Questions and Answers on a Minibinder for a Putative Thioredoxin-Disulfide Reductase

The target is a putative thioredoxin-disulfide reductase from Rosoideae incertae sedis.

Target sequence: MGEVWDLQYRVSKRRRSMALAKVQEIVSANPVVIFSERYESYSVCVKQLFFLKLGAPYKAIDLDDESDAIEIHAALAKWTGQMRLPSVFIGGKHIGDCLKTWDLHHEGKLVPLLTEAQVACPLAQVLTESPEDEFPQPTLEKRKSLE
Starting binder sequence: MDEERFEAMLEFAKEFAAHEVDVFFSRLKKISPDASEEEIIEKFLEFMKRLLPQMRPVFQLLSPEQKDRFFREIIEVMIEAFLKRVLEDRRRRR

Every structure and every gain or loss below is computed, not measured: a structure prediction model scores the interface of each mutant, and that score is what is compared.

1. Q: F12 lies on the binder's helix 1 and L61 on its helix 2. How does the double mutant F12Y + L61E compare with the starting design, which is the current lead?
A: It is inferior by the score, and the starting design stays the lead. In that lead, binder F12 rests against target F51, P57 and Y58, while binder L61 touches target P122. With both mutations in place, the model no longer settles on a placement it trusts, so there are no new contacts to read. Putting a charge where L61 met a proline probably hurts, but the pair cannot be separated here.

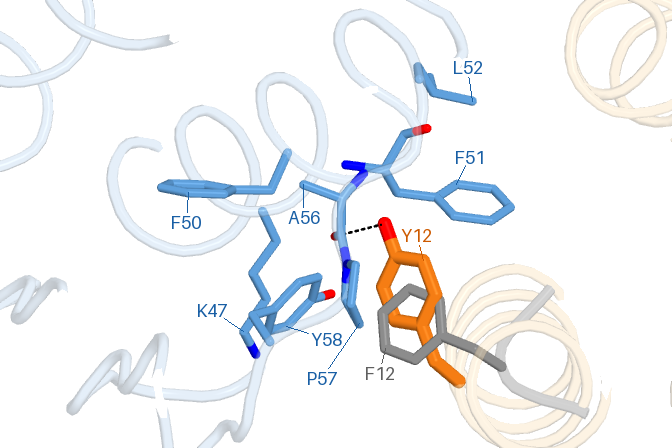
F12Y on the binder, with the old side chain in gray, the new one in orange and target residues, including F51, P57 and Y58, in blue. Throughout, dashed lines are the polar contacts of just the one model drawn; the description keeps to bonds found in a majority of the models.

2. Q: One step along helix 1 from F12 is the small residue A13. What happens when it becomes a large aromatic, A13Y?
A: The result is a predicted loss, and the lead does not change. Binder A13 sits against target F51, and the tyrosine mutant again leaves the model without a trustworthy placement. The likely reason is size: a side chain this much bulkier than alanine may not fit so close to the target.

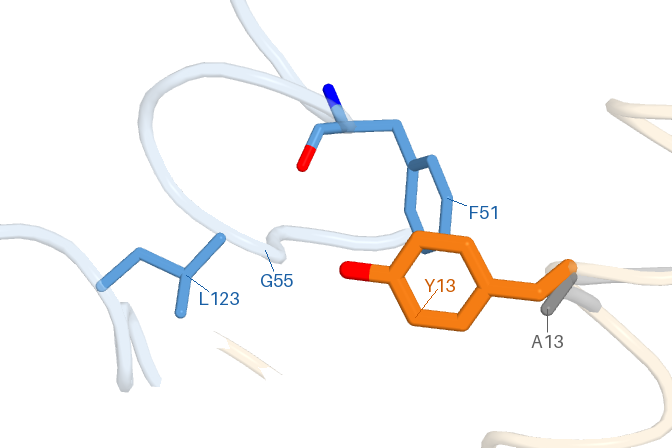
A13Y laid onto the earlier design's pose, with target F51, G55 and L123.

3. Q: S26 is near the end of the binder's helix 1, and I40 is on helix 2. Where does the mutant S26H + I40A stand?
A: It is far superior by the score and becomes the current lead. Binder S26 already touches target Y39, and H26 keeps that partner with a larger, aromatic side chain. I40 has no steady target contact before or after its change to alanine. Elsewhere, binder Q60 picks up target S130 and V23 lets go of Y39. A fuller contact between H26 and Y39 is a reasonable inference, yet the two mutations arrive together and neither can claim the gain alone.

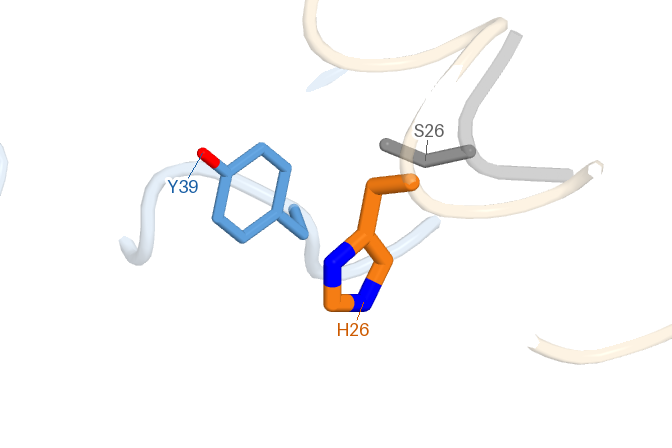
S26H on the binder beside target Y39.

4. Q: The next mutant returns to F12 and adds a helix 2 position: F12Q + Q60R. Does it improve on the lead that carries H26 and A40?
A: No, it is inferior by the score, so that lead remains. Binder Q12 still touches target F51 and P57 and gains a hydrogen bond to the backbone of A56, but it loses Y58. R60 stays against target S130, as Q60 did. Binder P53 and L61 also lose their contacts with F135 and P122. One new hydrogen bond probably does not repay the lost greasy, aromatic surface, though the pairing leaves some doubt.

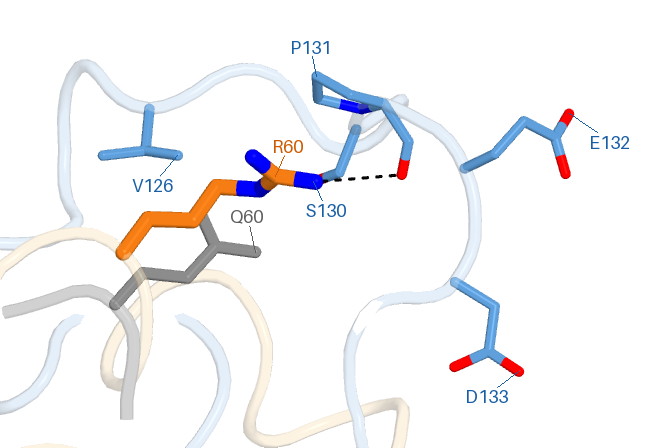
Q60R on the binder, with target S130, E132 and nearby residues.

5. Q: R56 is on helix 2 and F82 on helix 3 of the binder. How does the lead respond to R56Q + F82I?
A: With a large predicted loss; the lead is kept. Binder R56 forms a salt bridge with target E132 and touches F135, and Q56 holds neither. F82 has no steady target contact in either form. The whole pose shifts too, with binder P53, Q54 and P57 giving up contacts. Glutamine has no charge to pair with E132, which may be part of the cause, but F82I could also contribute.

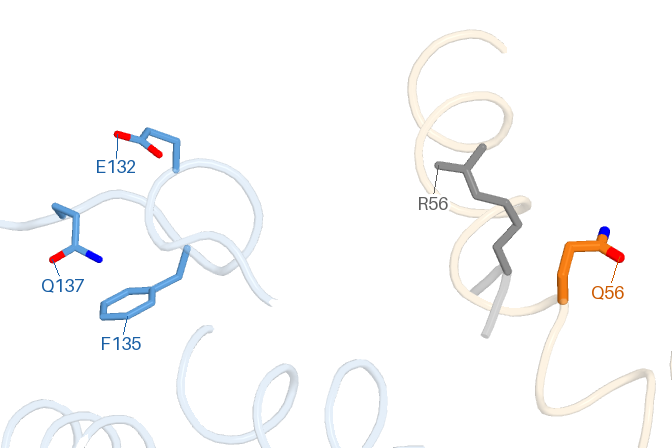
R56Q on the binder, with target E132, F135 and Q137.

6. Q: What do two new positive charges do in the mutant I31R + K67R, one on helix 1 and the other replacing a lysine on helix 3?
A: Strictly, only I31R adds a charge, since K67R swaps one positive side chain for another. The mutant is level with the lead by the score and is not carried forward. Neither position has a steady target contact before or after. Binder V23 regains target Y39 while Q60 loses S130. Mutations this far from the target would be expected to matter little.

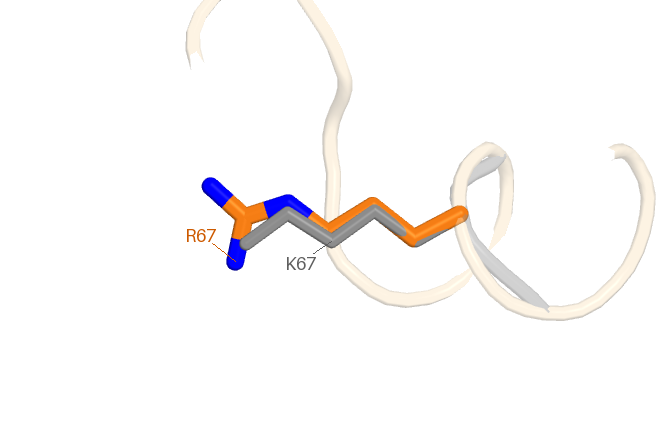
K67R, with the old binder laid onto the new pose; no target residue is close enough to be drawn.

7. Q: Histidine is aromatic like phenylalanine, but more polar. Can it stand in for F12 when F12H is the only mutation?
A: Not by the score, which shows a predicted loss; the lead stands. Binder H12 keeps all three of F12's partners, target F51, P57 and Y58, and binder H19 even gains a hydrogen bond to the backbone of R38. Against that, R56 loses F135 and Q60 loses S130. Since the partners at position 12 are unchanged, the more polar ring is the likelier weakness in this greasy spot.

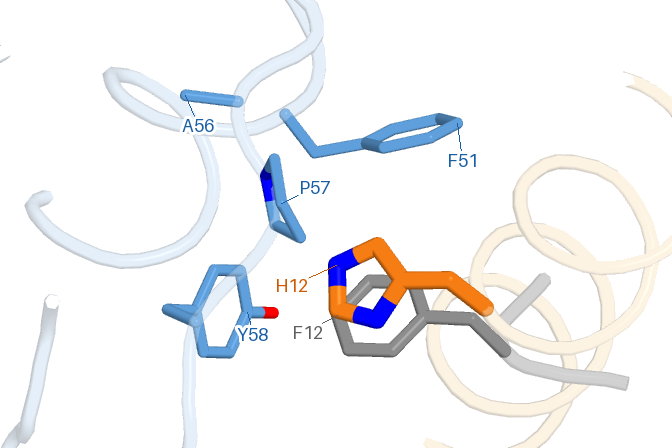
F12H on the binder, with target F51, A56, P57 and Y58.

8. Q: If polarity is a concern at position 12, how does a greasy side chain without a ring, F12I, perform?
A: It is far inferior by the score, and the lead is unchanged. Binder I12 still meets target F51 and P57 but no longer reaches Y58. H19 gains its hydrogen bond to the R38 backbone and M55 finds F51, while P53 and Q60 lose their contacts. Isoleucine is nonpolar but smaller and not aromatic, so it probably covers this patch less well.

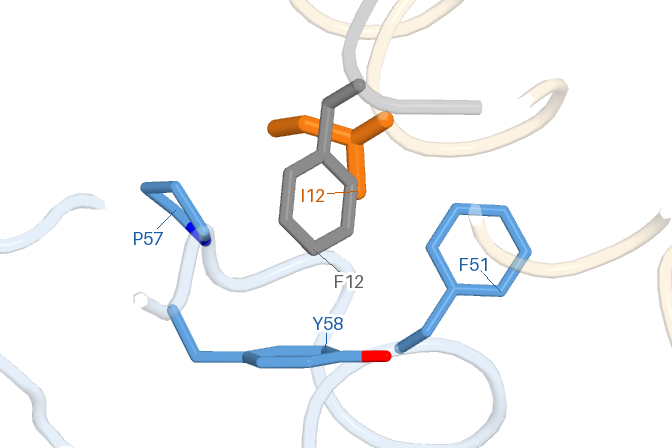
F12I on the binder, with target F51, P57 and Y58.

9. Q: L45 is on helix 2, at the edge of the interface. What does the charged replacement L45D do to the lead?
A: It brings a large predicted loss and is set aside. The local contacts are faint both times: binder L45 grazes target R143, and D45 grazes P138 instead. Binder R85 gains a hydrogen bond to target Y39, and Q60 loses S130. These small changes do not account for so large a drop.

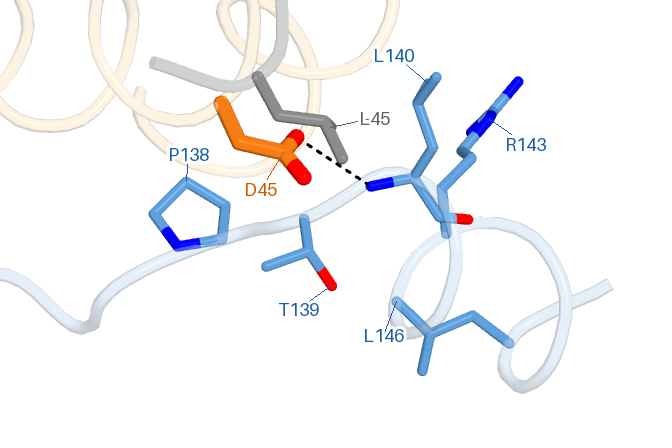
L45D on the binder, with target P138, R143 and neighbouring residues.

10. Q: Two phenylalanines, F16 on helix 1 and F59 on helix 2, give way to small polar residues in F16S + F59T. With what result?
A: The mutant is inferior by the score, and the lead holds. Binder F16 spans target Q48, F51 and L52, whereas S16 keeps only F51. F59 touches target F135, and T59 has no steady contact. Some neighbours compensate, with F12 reaching A56, E20 reaching F51 and L51 reaching L52. Losing two large greasy side chains is the probable cause, though their shares cannot be told apart.

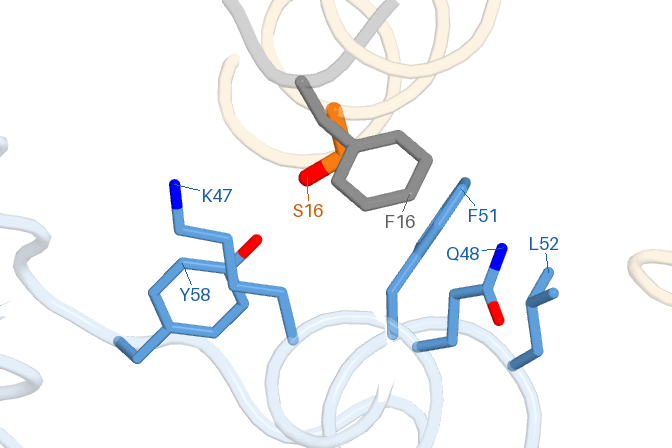
F16S on the binder, with target Q48, F51, L52 and nearby residues.

11. Q: L61 on helix 2 now touches target P122, L123 and V126. Does a larger aromatic there, L61F, change the picture?
A: Hardly: the score is about equal, and the lead is retained. Binder F61 keeps P122 but drops L123 and V126, and V58 and Q60 each lose a contact as well. The score barely registers these losses, perhaps because F61 is still a large nonpolar side chain against P122.

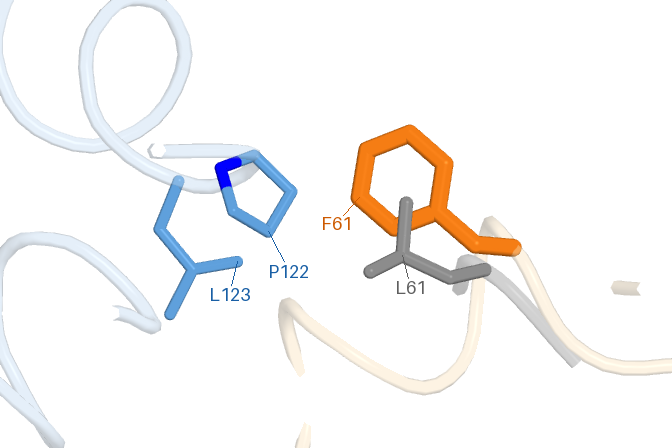
L61F, with the old binder laid onto the new pose, beside target P122 and L123.

12. Q: E20 on helix 1 and E42 on helix 2 both carry negative charges. What follows from removing both in E20Q + E42A?
A: A predicted gain, and this mutant becomes the current lead. Binder E20 makes a hydrogen bond to target Q48, and the neutral Q20 keeps it. E42 has no steady target contact before or after. The pose shifts, H19 gains a hydrogen bond to the R38 backbone, and F59 and F71 each lose a contact. Glutamine can evidently preserve the bond without a charge, but the gain belongs to the pair.

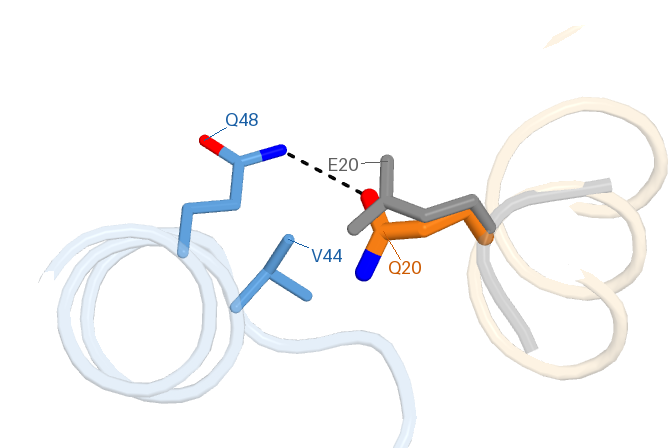
E20Q on the binder, with target V44 and Q48.

13. Q: The lead now has Q20 and A42, and its pose has moved. Does F12H fare differently on this background?
A: It is inferior by the score once more, so the lead stays. Binder H12 touches the same target residues as F12: F51, P57 and Y58. The contact list shows no difference, and the added polarity of histidine remains the most plausible explanation.

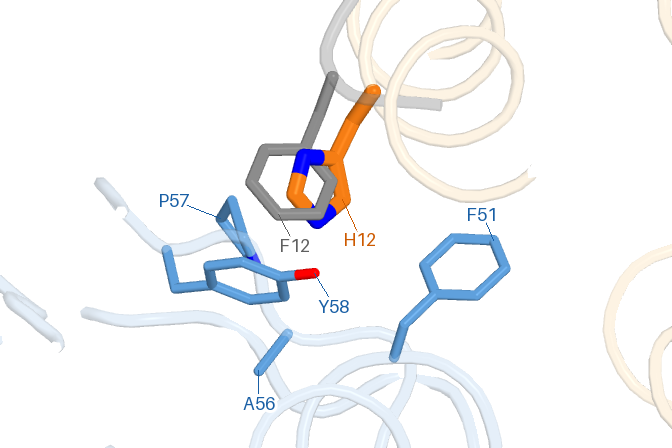
F12H on the binder in the newer pose, with target F51, A56, P57 and Y58.

14. Q: In this lead, binder R56 no longer pairs with E132. What does reversing its charge, R56E, achieve?
A: Neither gain nor loss of note; the lead is kept. Binder R56 lies near target K142, which has the same charge, and E56 has no steady target contact. Relieving that like-charge pairing might have been expected to help, but the score does not show it.

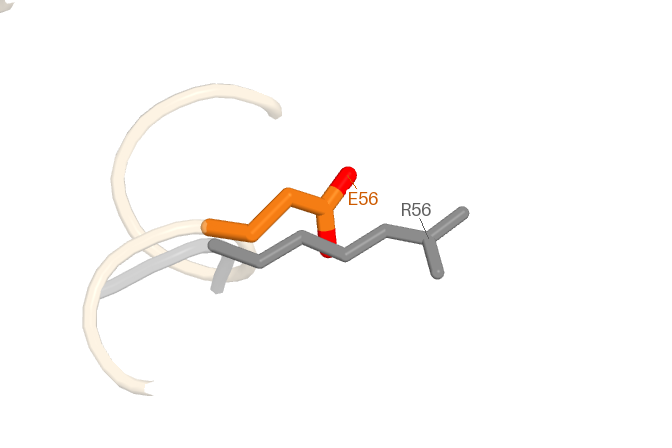
R56E, with the old binder laid onto the new pose; no target residue is close enough to be drawn.

15. Q: How do two conservative mutations, L61I on helix 2 and R85K on helix 3, affect the lead?
A: The score is essentially unchanged, and the mutant is not adopted. Binder I61 touches target P122 and L123, where L61 touches P122 alone. R85 only grazes target Y39, and K85 loses even that. The pose shifts, D22 gains a hydrogen bond to Y39, and H19 loses the one to the R38 backbone. Nonpolar character at 61 and positive charge at 85 are both preserved, which fits the small effect.

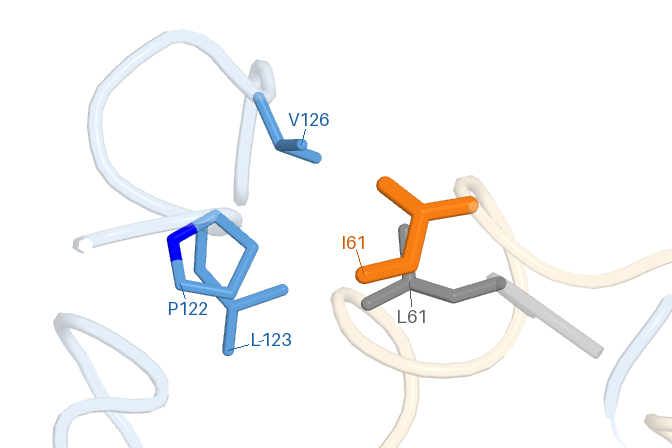
L61I on the binder, with target P122, L123 and V126.

16. Q: P53 is a proline on helix 2 with no steady target contact in the current lead. What does P53S do?
A: It is superior by the score and becomes the current lead. S53 does not touch the target steadily either, so the contacts do not explain the gain. Proline often strains a helix, and relieving that is one possibility, but only a guess.

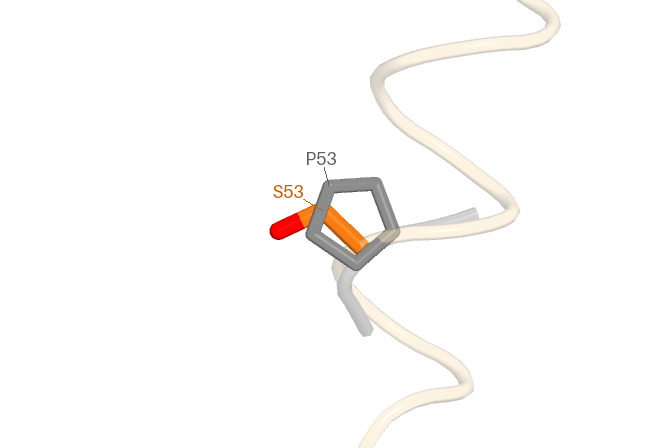
P53S, with the old binder laid onto the new pose; no target residue is close enough to be drawn.

17. Q: On the lead with S53, F12H is joined by a second helix 1 mutation, H19E. Does the pair do better?
A: No, it is a predicted loss, and the lead stands. H12 again keeps target F51, P57 and Y58. Binder H19 has hydrogen bonds to the R38 backbone and to K47; E19 trades these for a salt bridge with K47 and sits near D62, which has the same charge. F12H was already unfavorable alone on earlier leads, so the effect of H19E stays unclear.

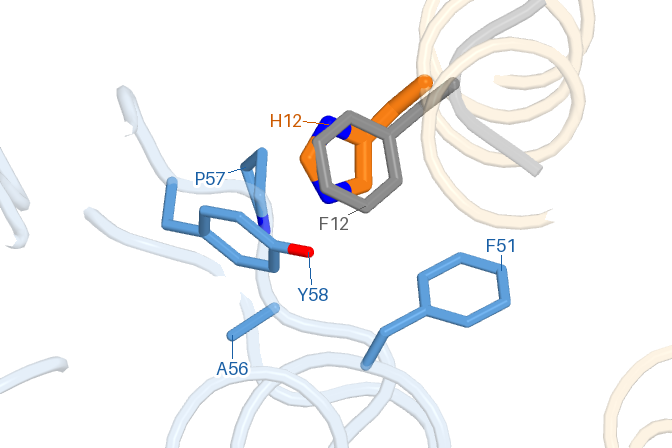
F12H on the binder from the mutant F12H + H19E, with target F51, A56, P57 and Y58.

18. Q: And when F12H comes with I74V, a small trim on helix 3?
A: The mutant is inferior by the score, and the lead is unchanged. H12 holds the same three target partners, binder M55 gains F51, and position 74 has no steady target contact in either form. The loss again fits a polar ring being less suited than phenylalanine to this patch.

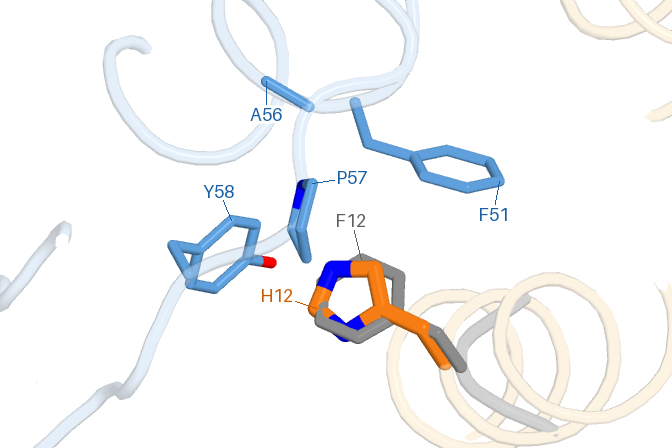
F12H on the binder from the mutant F12H + I74V, with target F51, A56, P57 and Y58.

Q: Which design is best overall?
A: The lead from the P53S mutant, carrying E20Q, S26H, I40A, E42A and P53S. It is far superior to the starting design by the score.

Final binder sequence: MDEERFEAMLEFAKEFAAHQVDVFFHRLKKISPDASEEEAIAKFLEFMKRLLSQMRPVFQLLSPEQKDRFFREIIEVMIEAFLKRVLEDRRRRR

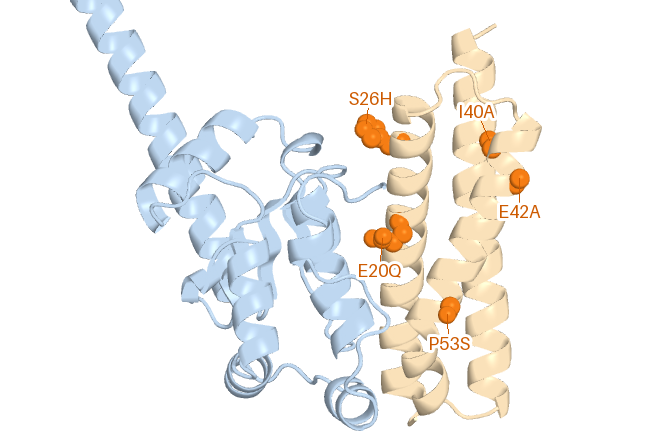
The whole final complex, target in pale blue and binder in pale orange, with the side chains that differ from the start as orange spheres.

Q: What does this target want from a binder?
A: The predictions favor a helix 1 that lays greasy side chains on target F51 and its neighbours. Position 12 gives the clearest lesson: phenylalanine outscores histidine and isoleucine as single mutations, and tyrosine and glutamine within pairs, so a side chain both aromatic and nonpolar looks best. Position 13 should stay small. Position 16 probably wants a large nonpolar residue, although its only test also changed F59.

Around this core, polar residues suit the rim. Q20 keeps a hydrogen bond to target Q48 without a charge, H26 sits against Y39, and H19 bonds to R38 and K47. The gains at 20 and 26 came in pairs, so their own shares are unproven.

On helix 2, position 61 tolerates leucine, isoleucine or phenylalanine against P122; glutamate there was tried only in a losing pair. Position 56 depends on the pose: losing arginine accompanies a large loss while it pairs with E132, but matters little once that pairing is gone. The predictions also advise against aspartate at 45 and favor serine over proline at 53, for reasons the contacts do not reveal.